# Replacements in an antibody Fv directed at a Nitrosopumilus response regulator receiver protein

Target, a response regulator receiver protein from Nitrosopumilus (residues unprefixed): MAITAIVAEDDEANLELFSEILELNNVTILSKVVNGKEAVDSFESQRPDIVFLDIMMPDFDGLYALENIRKIDPSAKVVMVTADTSSESEAILEKLQPNAVIHKPYEVSTITHIIEDKLDLKIQSN

Starting Fv (heavy chain H:, light chain L:, each numbered sequentially): VH: QVQLVQSGAEVKKPGASVKVSCKAFGYTFTKYSIHWVRQAPGQGLEWVGWISHDGGNTNYAQKFQGRVTMTRDTSISTAYMELSRLRSDDTAVYYCARFTIGLLEKPIWGQGTMVTVSS VL: DIQMTQSPSSVSASVGDRVTIACRASESVSIYLNWYQQRPGKAPQLLIYAADILASGVPSRFSGSGSGTDFTLTINSLQPEDFATYYCQQSEDERYTFGGGTKLEIK

Computed backbone of the complex, before any changes:
């Protein structure tokens, strides 16, 4: 069965680009959302294999989503996608322990490496 | 510079309404929510409510339900809080603030608007 | 709503003293606990977020600790500018609540 994902990113161009990369690598996108609260709601209803979260999103950010998704399912596979390199964000990520962090700008190979090696999920061949 | 500038002080009679404005400068207004917090003289901070970045969602503290309305006008980068059926215990400084729930961008607070309710 | 109980309501201390302020939430707020300093006539200013992370520009004599329901702000070696009122605030969701405040006064 194909790997399923939710992608949360408030910038439409970034959201579509990241989603296209996932789809080209045989990941099925169940929902594309624009804030952390929508990410939590979608996770609760759809239970994807992976959640990809930008940290910086309006109203409810990606750290809100990480924490609340883990309340729903402590074993949820959550990958943070961020341009933020501040020491404050790094300190919070150290506490919350997402499964992986992707820094922008990213290479496609980083995404597939994380899925297969860090998350131990198999990307299906075409 | 990033700042929030609020409307001037108001004096109101019990039973009236007040509408406080909060104009944003130096950042993309539509990317951030606005919270409202009040402080009665000599008292602590009390959350009034918030409005989402796009104005599509609001949430108010229980004690203000039915008396407060929060709106925003993106064309002039301004948020509003209207409080109706004023009582003397609504006398307070009302602050607007920019927050994001979760990750902590440094909050930006307005200078405060004193609202005095007296007969 | 999550109730935040702060103690003590006031404390008298001298420059150079160590002061500890407690904050308790009625239910878990995980690490989403902020501390603010407010000087008379000014808006509150963030000191600490995520329970123990100092906001940018805050002196290292300030520290926070705790998670879940019990949190502490500690000020080591008080300075004259530290005499103010301190508030805890939970940000676990959009319905923020504040502690009642602790007024730190010069002895």
């Amino acid at each position: 069965m194909a790997i399923t994902a939710i992608v949360a990113e408030d910038d439409e161009a970034n959201l579509e680009l990241f989603s296209e990369i996932l789809e080209l690598n045989n990941v099925t996108i169940l929902s594309k959302v624009v804030n952390g609260k929508e990410a939590v709601d979608s996770f609760e209803s759809q239970r994807p294999d992976i959640v990809f979260l930008d940290i910086m999103m309006p109203d409810f950010d990606g750290l809100y989503a990480l924490e609340n998704i883990r309340k729903i399912d402590p074993s949820a596979k959550v990958v943070m996608v961020t341009a933020d390199t501040s020491s404050e964000s790094e300190a919070i990520l150290e506490k919350l322990q997402p499964n992986a962090v992707i820094h922008k700008p990213y290479e496609v190979s980083t995404i597939t490496h994380i899925i297969e090696d860090k998350l131990d999920l198999k990307i299906q061949s075409n | 510079q990033v700042q929030l500038v609020q409307s001037g002080a108001e004096v109101k009679k019990p039973g009236a309404s007040v509408k406080v404005s909060c104009k944003a400068f130096g950042y993309t207004f539509t990317k951030y929510s606005i919270h409202w917090v009040r402080q009665a003289p000599g008292q602590g901070l009390e959350w009034v409510g918030w409005i989402s970045h796009d104005g599509g969602n609001t949430n108010y503290a229980q004690k203000f339900q039915g008396r407060v309305t929060m709106t925003r006008d993106t064309s002039i980068s301004t948020a509003y809080m209207e409080l109706s059926r004023l009582r003397s215990d609504d006398t307070a400084v009302y602050y607007c603030a920019r927050f994001t729930i979760g990750l902590l961008e440094k909050p930006i607070w307005g200078q405060g608007t004193m609202v005095t309710v007296s007969s | 709503d999550i109730q935040m109980t702060q103690s003590p309501s006031s404390v008298s201390a001298s420059v150079g003293d160590r002061v500890t302020i407690a904050c308790r939430a009625s239910e878990s707020v995980s690490i989403y606990l902020n501390w603010y300093q407010q000087r008379p006539g000014k808006a509150p200013q963030l000191l600490i977020y995520a329970a123990d992370i100092l906001a940018s520009g805050v002196p290292s004599r300030f520290s926070g600790s705790g998670s879940g329901t019990d949190f502490t702000l500690t000020i080591n070696s008080l300075q004259p500018e530290d005499f103010a009122t301190y508030y805890c605030q939970q940000s676990e969701d959009e319905r923020y609540t504040f502690g009642g405040g602790t007024k730190l006064e010069i002895k």

All structures and outcomes here were computed, and none was measured.

## 1. Variant H:S33->N

Per the model, H:S33->N probably impaired recognition of the target. In CDR-H1, serine had only grazed D59, whereas asparagine hydrogen-bonded to it. Although neighbouring residues gained contacts with P58 and D59, H:W50 lost its packing against D59 and F60, and H:H53 left P58. These losses may have outweighed the gains. The starting design remained the incumbent.

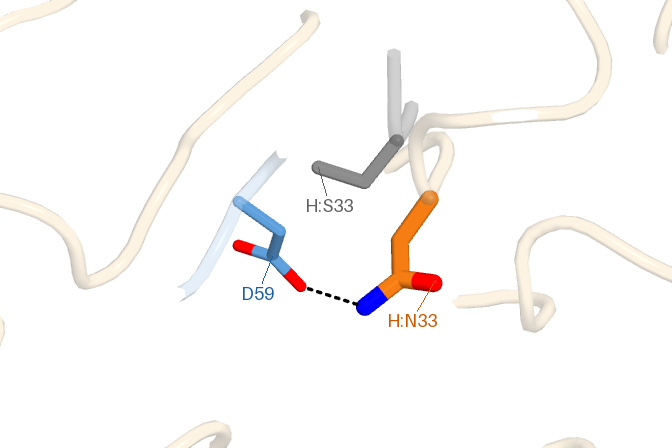
H:S33->N beside D59, with the old side chain in gray, the new one in orange and the target in blue. Each close-up shows one of several predicted models, with close polar atoms joined by dashes; some don't hold up in repeat predictions, and the text doesn't count them.

## 2. Variant L:E92->D

When L:E92->D was applied, predicted binding stayed about the same. Both acids formed a salt bridge from CDR-L3 to the helical residue K71, suggesting that this pairing tolerated a shorter side chain. The replacement was not kept.

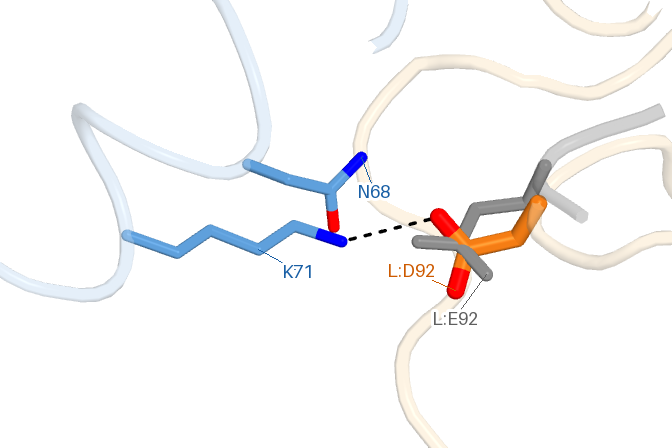
L:E92->D with target residues N68 and K71.

## 3. Variant L:Y49->K

Carrying L:Y49->K, the binder was predicted to bind like the incumbent. The framework tyrosine had rested against E88 and I92; lysine kept the E88 packing and added a salt bridge there, but gave up I92. Heavy-chain contacts around P58 and D59 also shifted. Charge pairing may have offset the lost hydrophobic contact, and the incumbent stood.

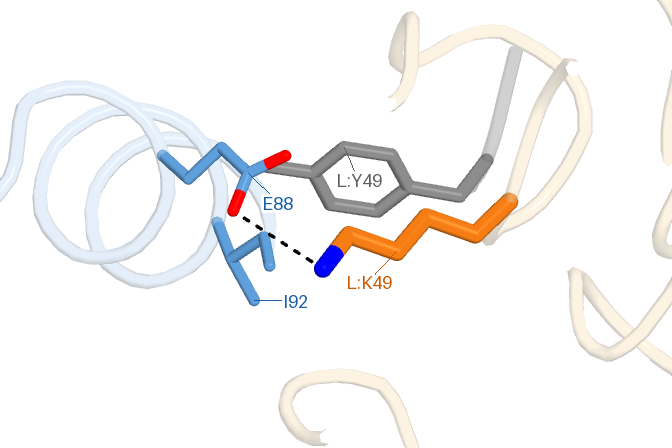
L:Y49->K with target residues E88 and I92.

## 4. Variant L:S56->G

Upon L:S56->G, the complex was expected to form about as readily. The CDR-L2 serine had only brushed E88, and glycine made no lasting contact, consistent with a peripheral position. H:E105 also lost its packing against M56, at no evident cost. Serine was retained.

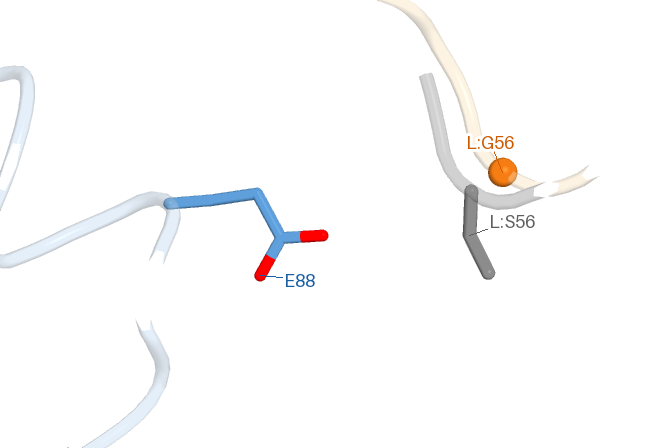
L:S56->G with target residue E88.

## 5. Variant H:S33->Y

H:S33->Y greatly weakened predicted binding. Serine had lain at the edge of D59, but the tyrosine variant could not be placed reliably on the target, so its contacts were unknown. Together with the asparagine result, this suggested that there was little room for a larger side chain beside the target loop. The variant was discarded.

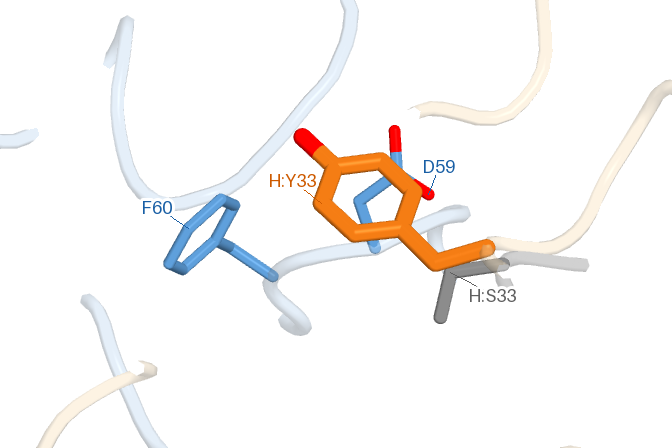
H:S33->Y laid onto the incumbent's pose, with target residues D59 and F60.

## 6. Variant H:S52->V

When H:S52->V was introduced, the modelled complex was weaker. The CDR-H2 serine had lightly touched D59, while valine held no stable contact. H:W50 lost D59, and H:H53 lost its P58 packing and its backbone hydrogen bond to D59, as CDR-H1 picked up contacts with both target residues. A branched, nonpolar side chain may have fitted poorly, but the same shifts had been harmless in variant 3, so the contacts alone did not explain the decline. Serine stayed.

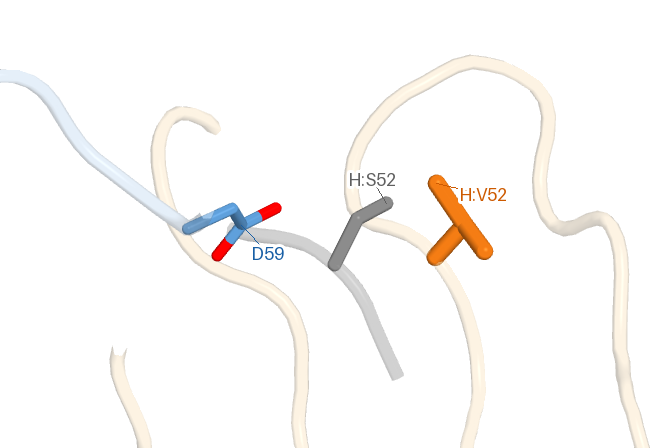
H:S52->V with target residue D59.

## 7. Variant H:L103->V

Per the model, H:L103->V probably left recognition of the target intact. Leucine in CDR-H3 had packed against L63 and I92 and made a backbone hydrogen bond to D61; the shorter valine kept only a glancing contact with D61. The contacts did not reveal why these losses were tolerated. Leucine was retained.

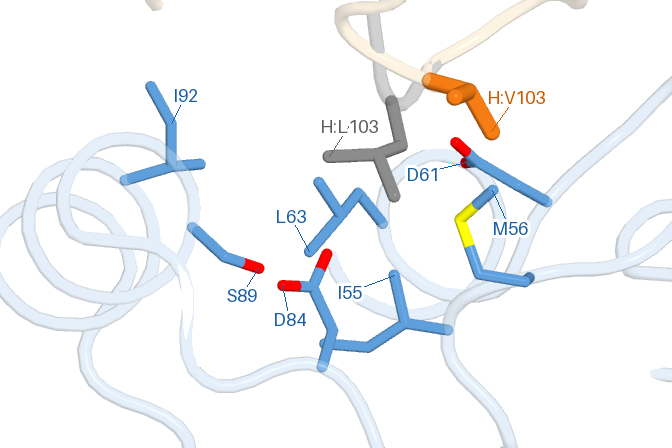
H:L103->V among target residues including D61, L63 and I92.

## 8. Variant L:E92->F

When L:E92->F was applied, contact with the target was predicted to strengthen. The glutamate's salt bridge with K71 gave way to phenylalanine packing against both E67 and K71. Elsewhere, L:Y32 gained packing against L63 and H:E105 lost M56. Glutamate and lysine carry methylene groups beneath their charged tips, and covering these on the target helix was plausibly worth more than an exposed ion pair. This variant became the incumbent.

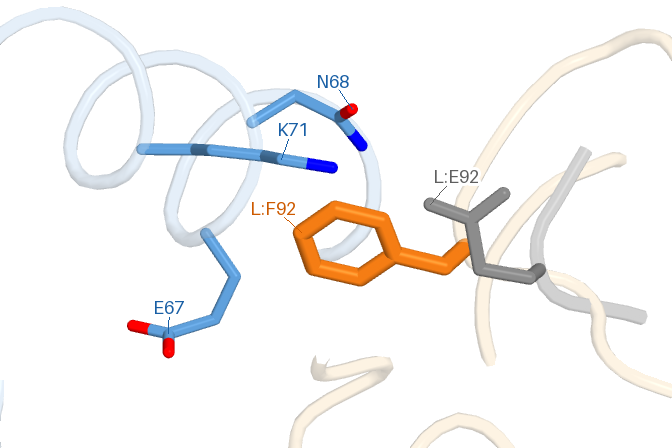
L:E92->F with target residues E67, N68 and K71.

## 9. Variant H:T100->D

Carrying H:T100->D, the binder was expected to bind much as the incumbent did. The CDR-H3 threonine had only skimmed M57, D59 and D61, and aspartate made no persistent contact, which may have spared it repulsion from the acidic loop. L:Y32 gained a hydrogen bond to the Y64 backbone. The replacement was not adopted.

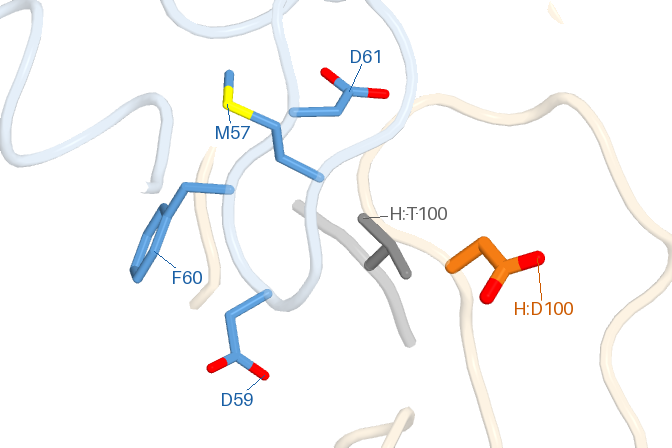
H:T100->D with target residues M57, D59, F60 and D61.

## 10. Variant L:Y49->F

Upon L:Y49->F, the modelled complex formed about as readily. In the incumbent, this framework tyrosine scarcely reached E88, whereas phenylalanine packed against it. Since lysine had also been neutral, neither the hydroxyl nor the ring appeared essential. Tyrosine was kept.

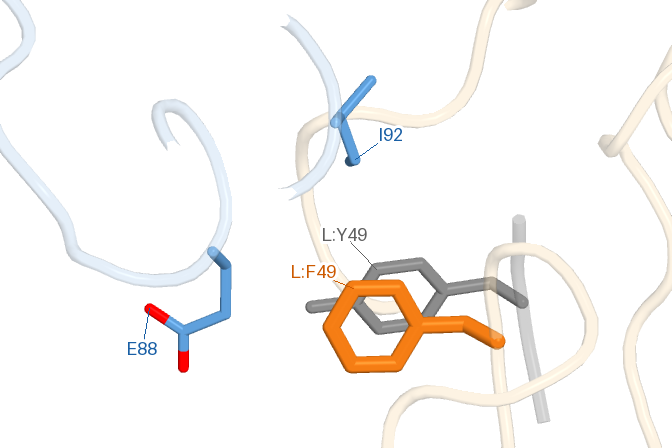
L:Y49->F with target residues E88 and I92.

## 11. Variant L:Y32->M

L:Y32->M improved predicted binding. The CDR-L1 tyrosine had hydrogen-bonded to the L63 backbone and lain against L63 and E67. Methionine gave up L63 and packed against Y64 and E67, while H:E105 regained M56. A flexible, nonpolar side chain may have followed the helix surface better than a rigid ring, and methionine often pairs well with aromatic residues such as Y64. The replacement joined L:F92 in the new incumbent.

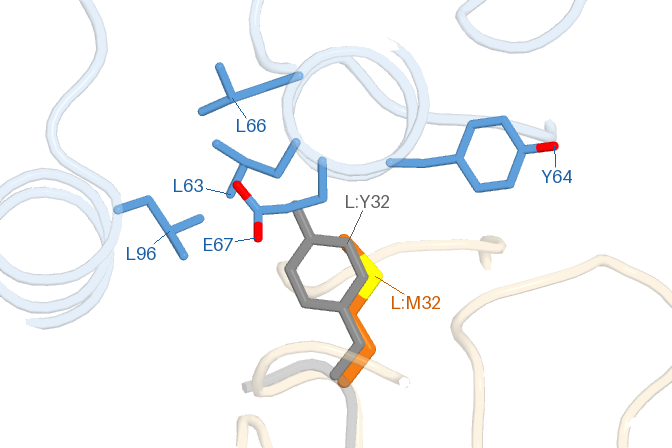
L:Y32->M among target residues including L63, Y64 and E67.

## 12. Variant L:I53->L

When L:I53->L was introduced, the computed strength of the complex was essentially no different. Both isomers packed from CDR-L2 against I92, so this hydrophobic contact seemed indifferent to where the side chain branched. The incumbent was unchanged.

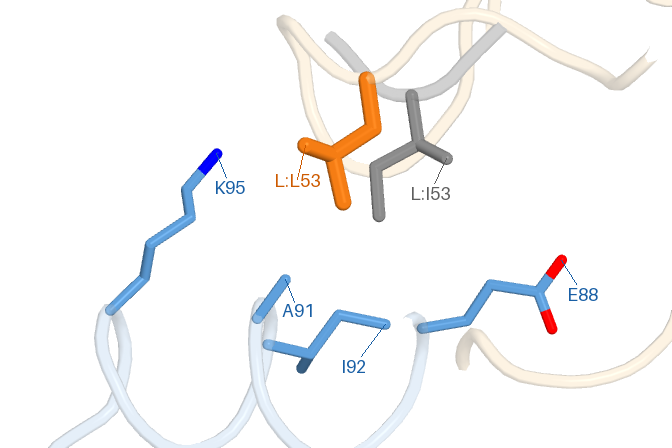
L:I53->L with target residues E88, A91, I92 and K95.

## 13. Variant L:S30->D

Per the model, L:S30->D probably impaired recognition of the target. The CDR-L1 serine had packed against E67 and hydrogen-bonded to it. Aspartate instead set a negative charge close to that carboxylate, and exchanging a hydrogen-bond donor for a repulsive neighbour was the likely cause. The variant was set aside.

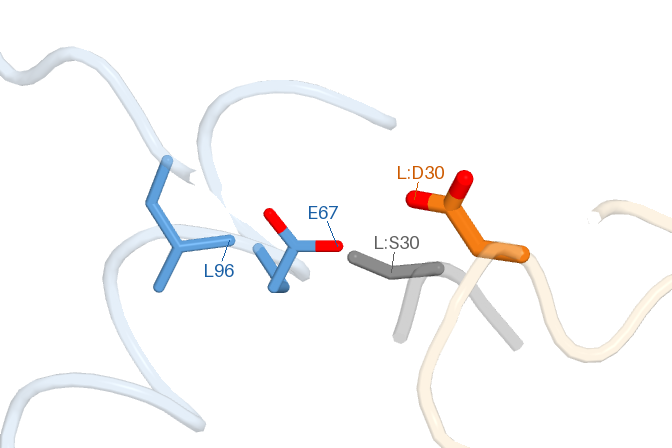
L:S30->D with target residues E67 and L96.

## 14. Variant L:R95->T

When L:R95->T was applied, binding was expected to persist largely unchanged. Neither residue at this CDR-L3 position engaged the target consistently, which probably explained why removing a positive charge mattered so little. Arginine was retained.

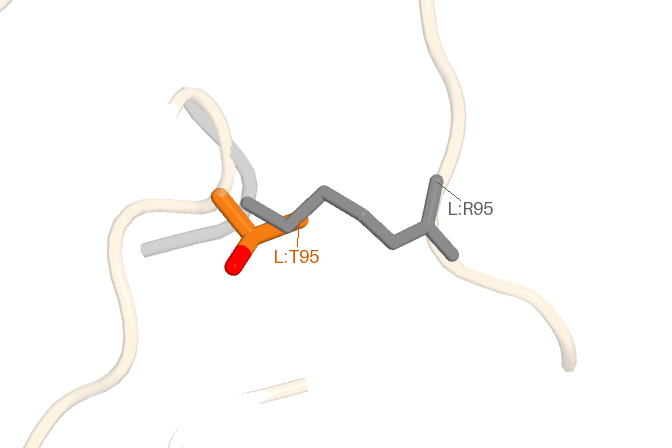
L:R95->T, with no target residue near enough to be drawn.

## 15. Variant L:F92->M

Carrying L:F92->M, the binder was predicted to bind better than the incumbent. Like phenylalanine, methionine packed against E67, N68 and K71 and made a backbone hydrogen bond to N68. The differences lay elsewhere: L:S28 gained a backbone hydrogen bond to K71, H:T100 packed against F60, and H:E105 lost M56. The more pliable side chain may have let nearby loops settle, although its own contacts did not account for the gain. This variant became the incumbent.

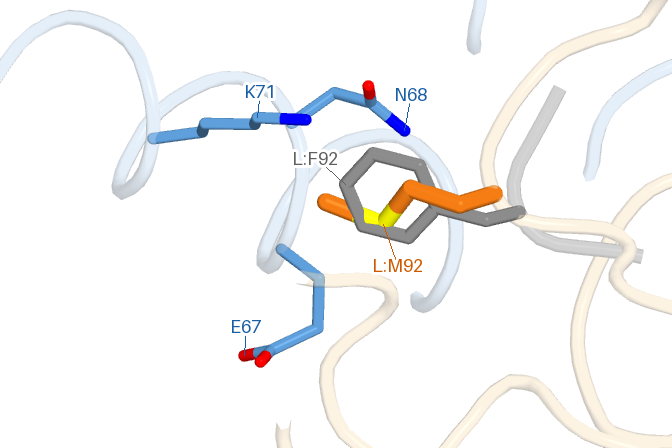
L:F92->M with target residues E67, N68 and K71.

## 16. Variant H:L104->Y

Upon H:L104->Y, the complex was predicted to form about as readily. Tyrosine preserved the CDR-H3 leucine's packing against I55, M56 and L63 and its backbone hydrogen bond to D61. It traded packing at S89 for D61 and added a hydrogen bond to D84. However, H:T100 lost F60, and both H:L103 and L:A50 lost I92, possibly cancelling the benefit. Leucine stayed.

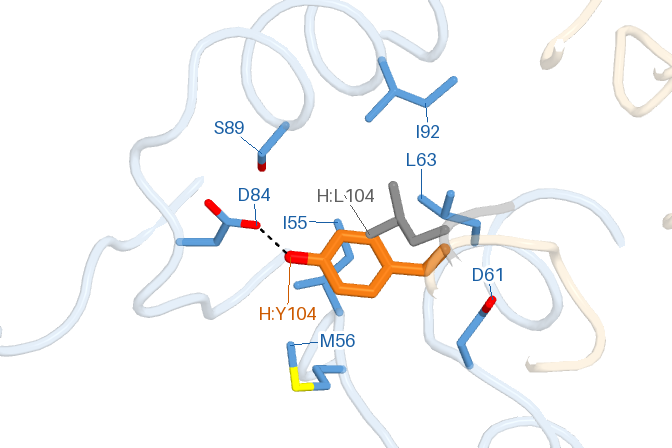
H:L104->Y among target residues including I55, M56, D61, L63 and D84.

## 17. Variant H:K106->R

H:K106->R had no appreciable effect on predicted binding. Either base formed a salt bridge from CDR-H3 to E88, suggesting that the two were interchangeable in that role. H:T100 lost F60 and H:L104 lost M56 without an evident penalty. The replacement was not carried forward.

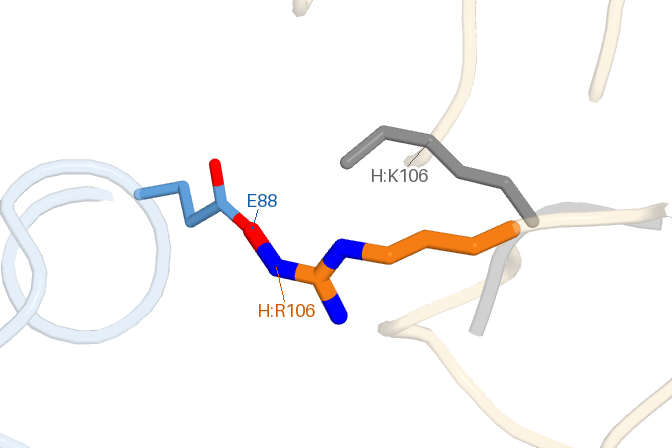
H:K106->R with target residue E88.

## Final design

Variant 15 was the best overall and was predicted to bind far better than the starting Fv, with a confidently modelled interface. It carried L:Y32->M and L:E92->M, the latter reached by way of phenylalanine.

Final sequence: VH: QVQLVQSGAEVKKPGASVKVSCKAFGYTFTKYSIHWVRQAPGQGLEWVGWISHDGGNTNYAQKFQGRVTMTRDTSISTAYMELSRLRSDDTAVYYCARFTIGLLEKPIWGQGTMVTVSS VL: DIQMTQSPSSVSASVGDRVTIACRASESVSIMLNWYQQRPGKAPQLLIYAADILASGVPSRFSGSGSGTDFTLTINSLQPEDFATYYCQQSMDERYTFGGGTKLEIK

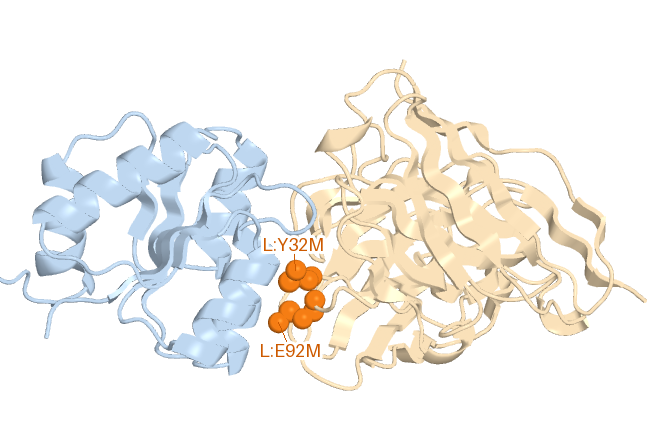
The whole final complex, with the target in pale blue, the binder in pale orange and the replaced side chains L:M32 and L:M92 as orange spheres.

## What the predictions favored

The predictions favored nonpolar packing along the target helix bearing Y64, E67, N68 and K71, despite its charged residues. Methionine was the best residue tried at both L:32 and L:92. Next to them, E67 was better served by the small hydrogen-bond donor L:S30 than by an acid.

The heavy chain held the target loop from I55 to D61 through the aromatic H:W50 and H:H53, and through H:I101, H:L103 and H:L104, which combined backbone hydrogen bonds with hydrophobic packing on and around the loop. Salt bridges linked H:K106 to E88, L:E27 to K71, L:D52 to K95 and L:E94 to K37, and an aliphatic residue at L:53 covered I92. Many of these positions were never varied, so their importance was inferred from the modelled structure; H:103, H:104, H:106 and L:53 accepted chemically related side chains without gain.

Overall, the predictions favored flexible hydrophobic side chains against the E67 helix and small serines beside D59. They argued against added bulk at H:33, valine at H:52 and a negative charge at L:30.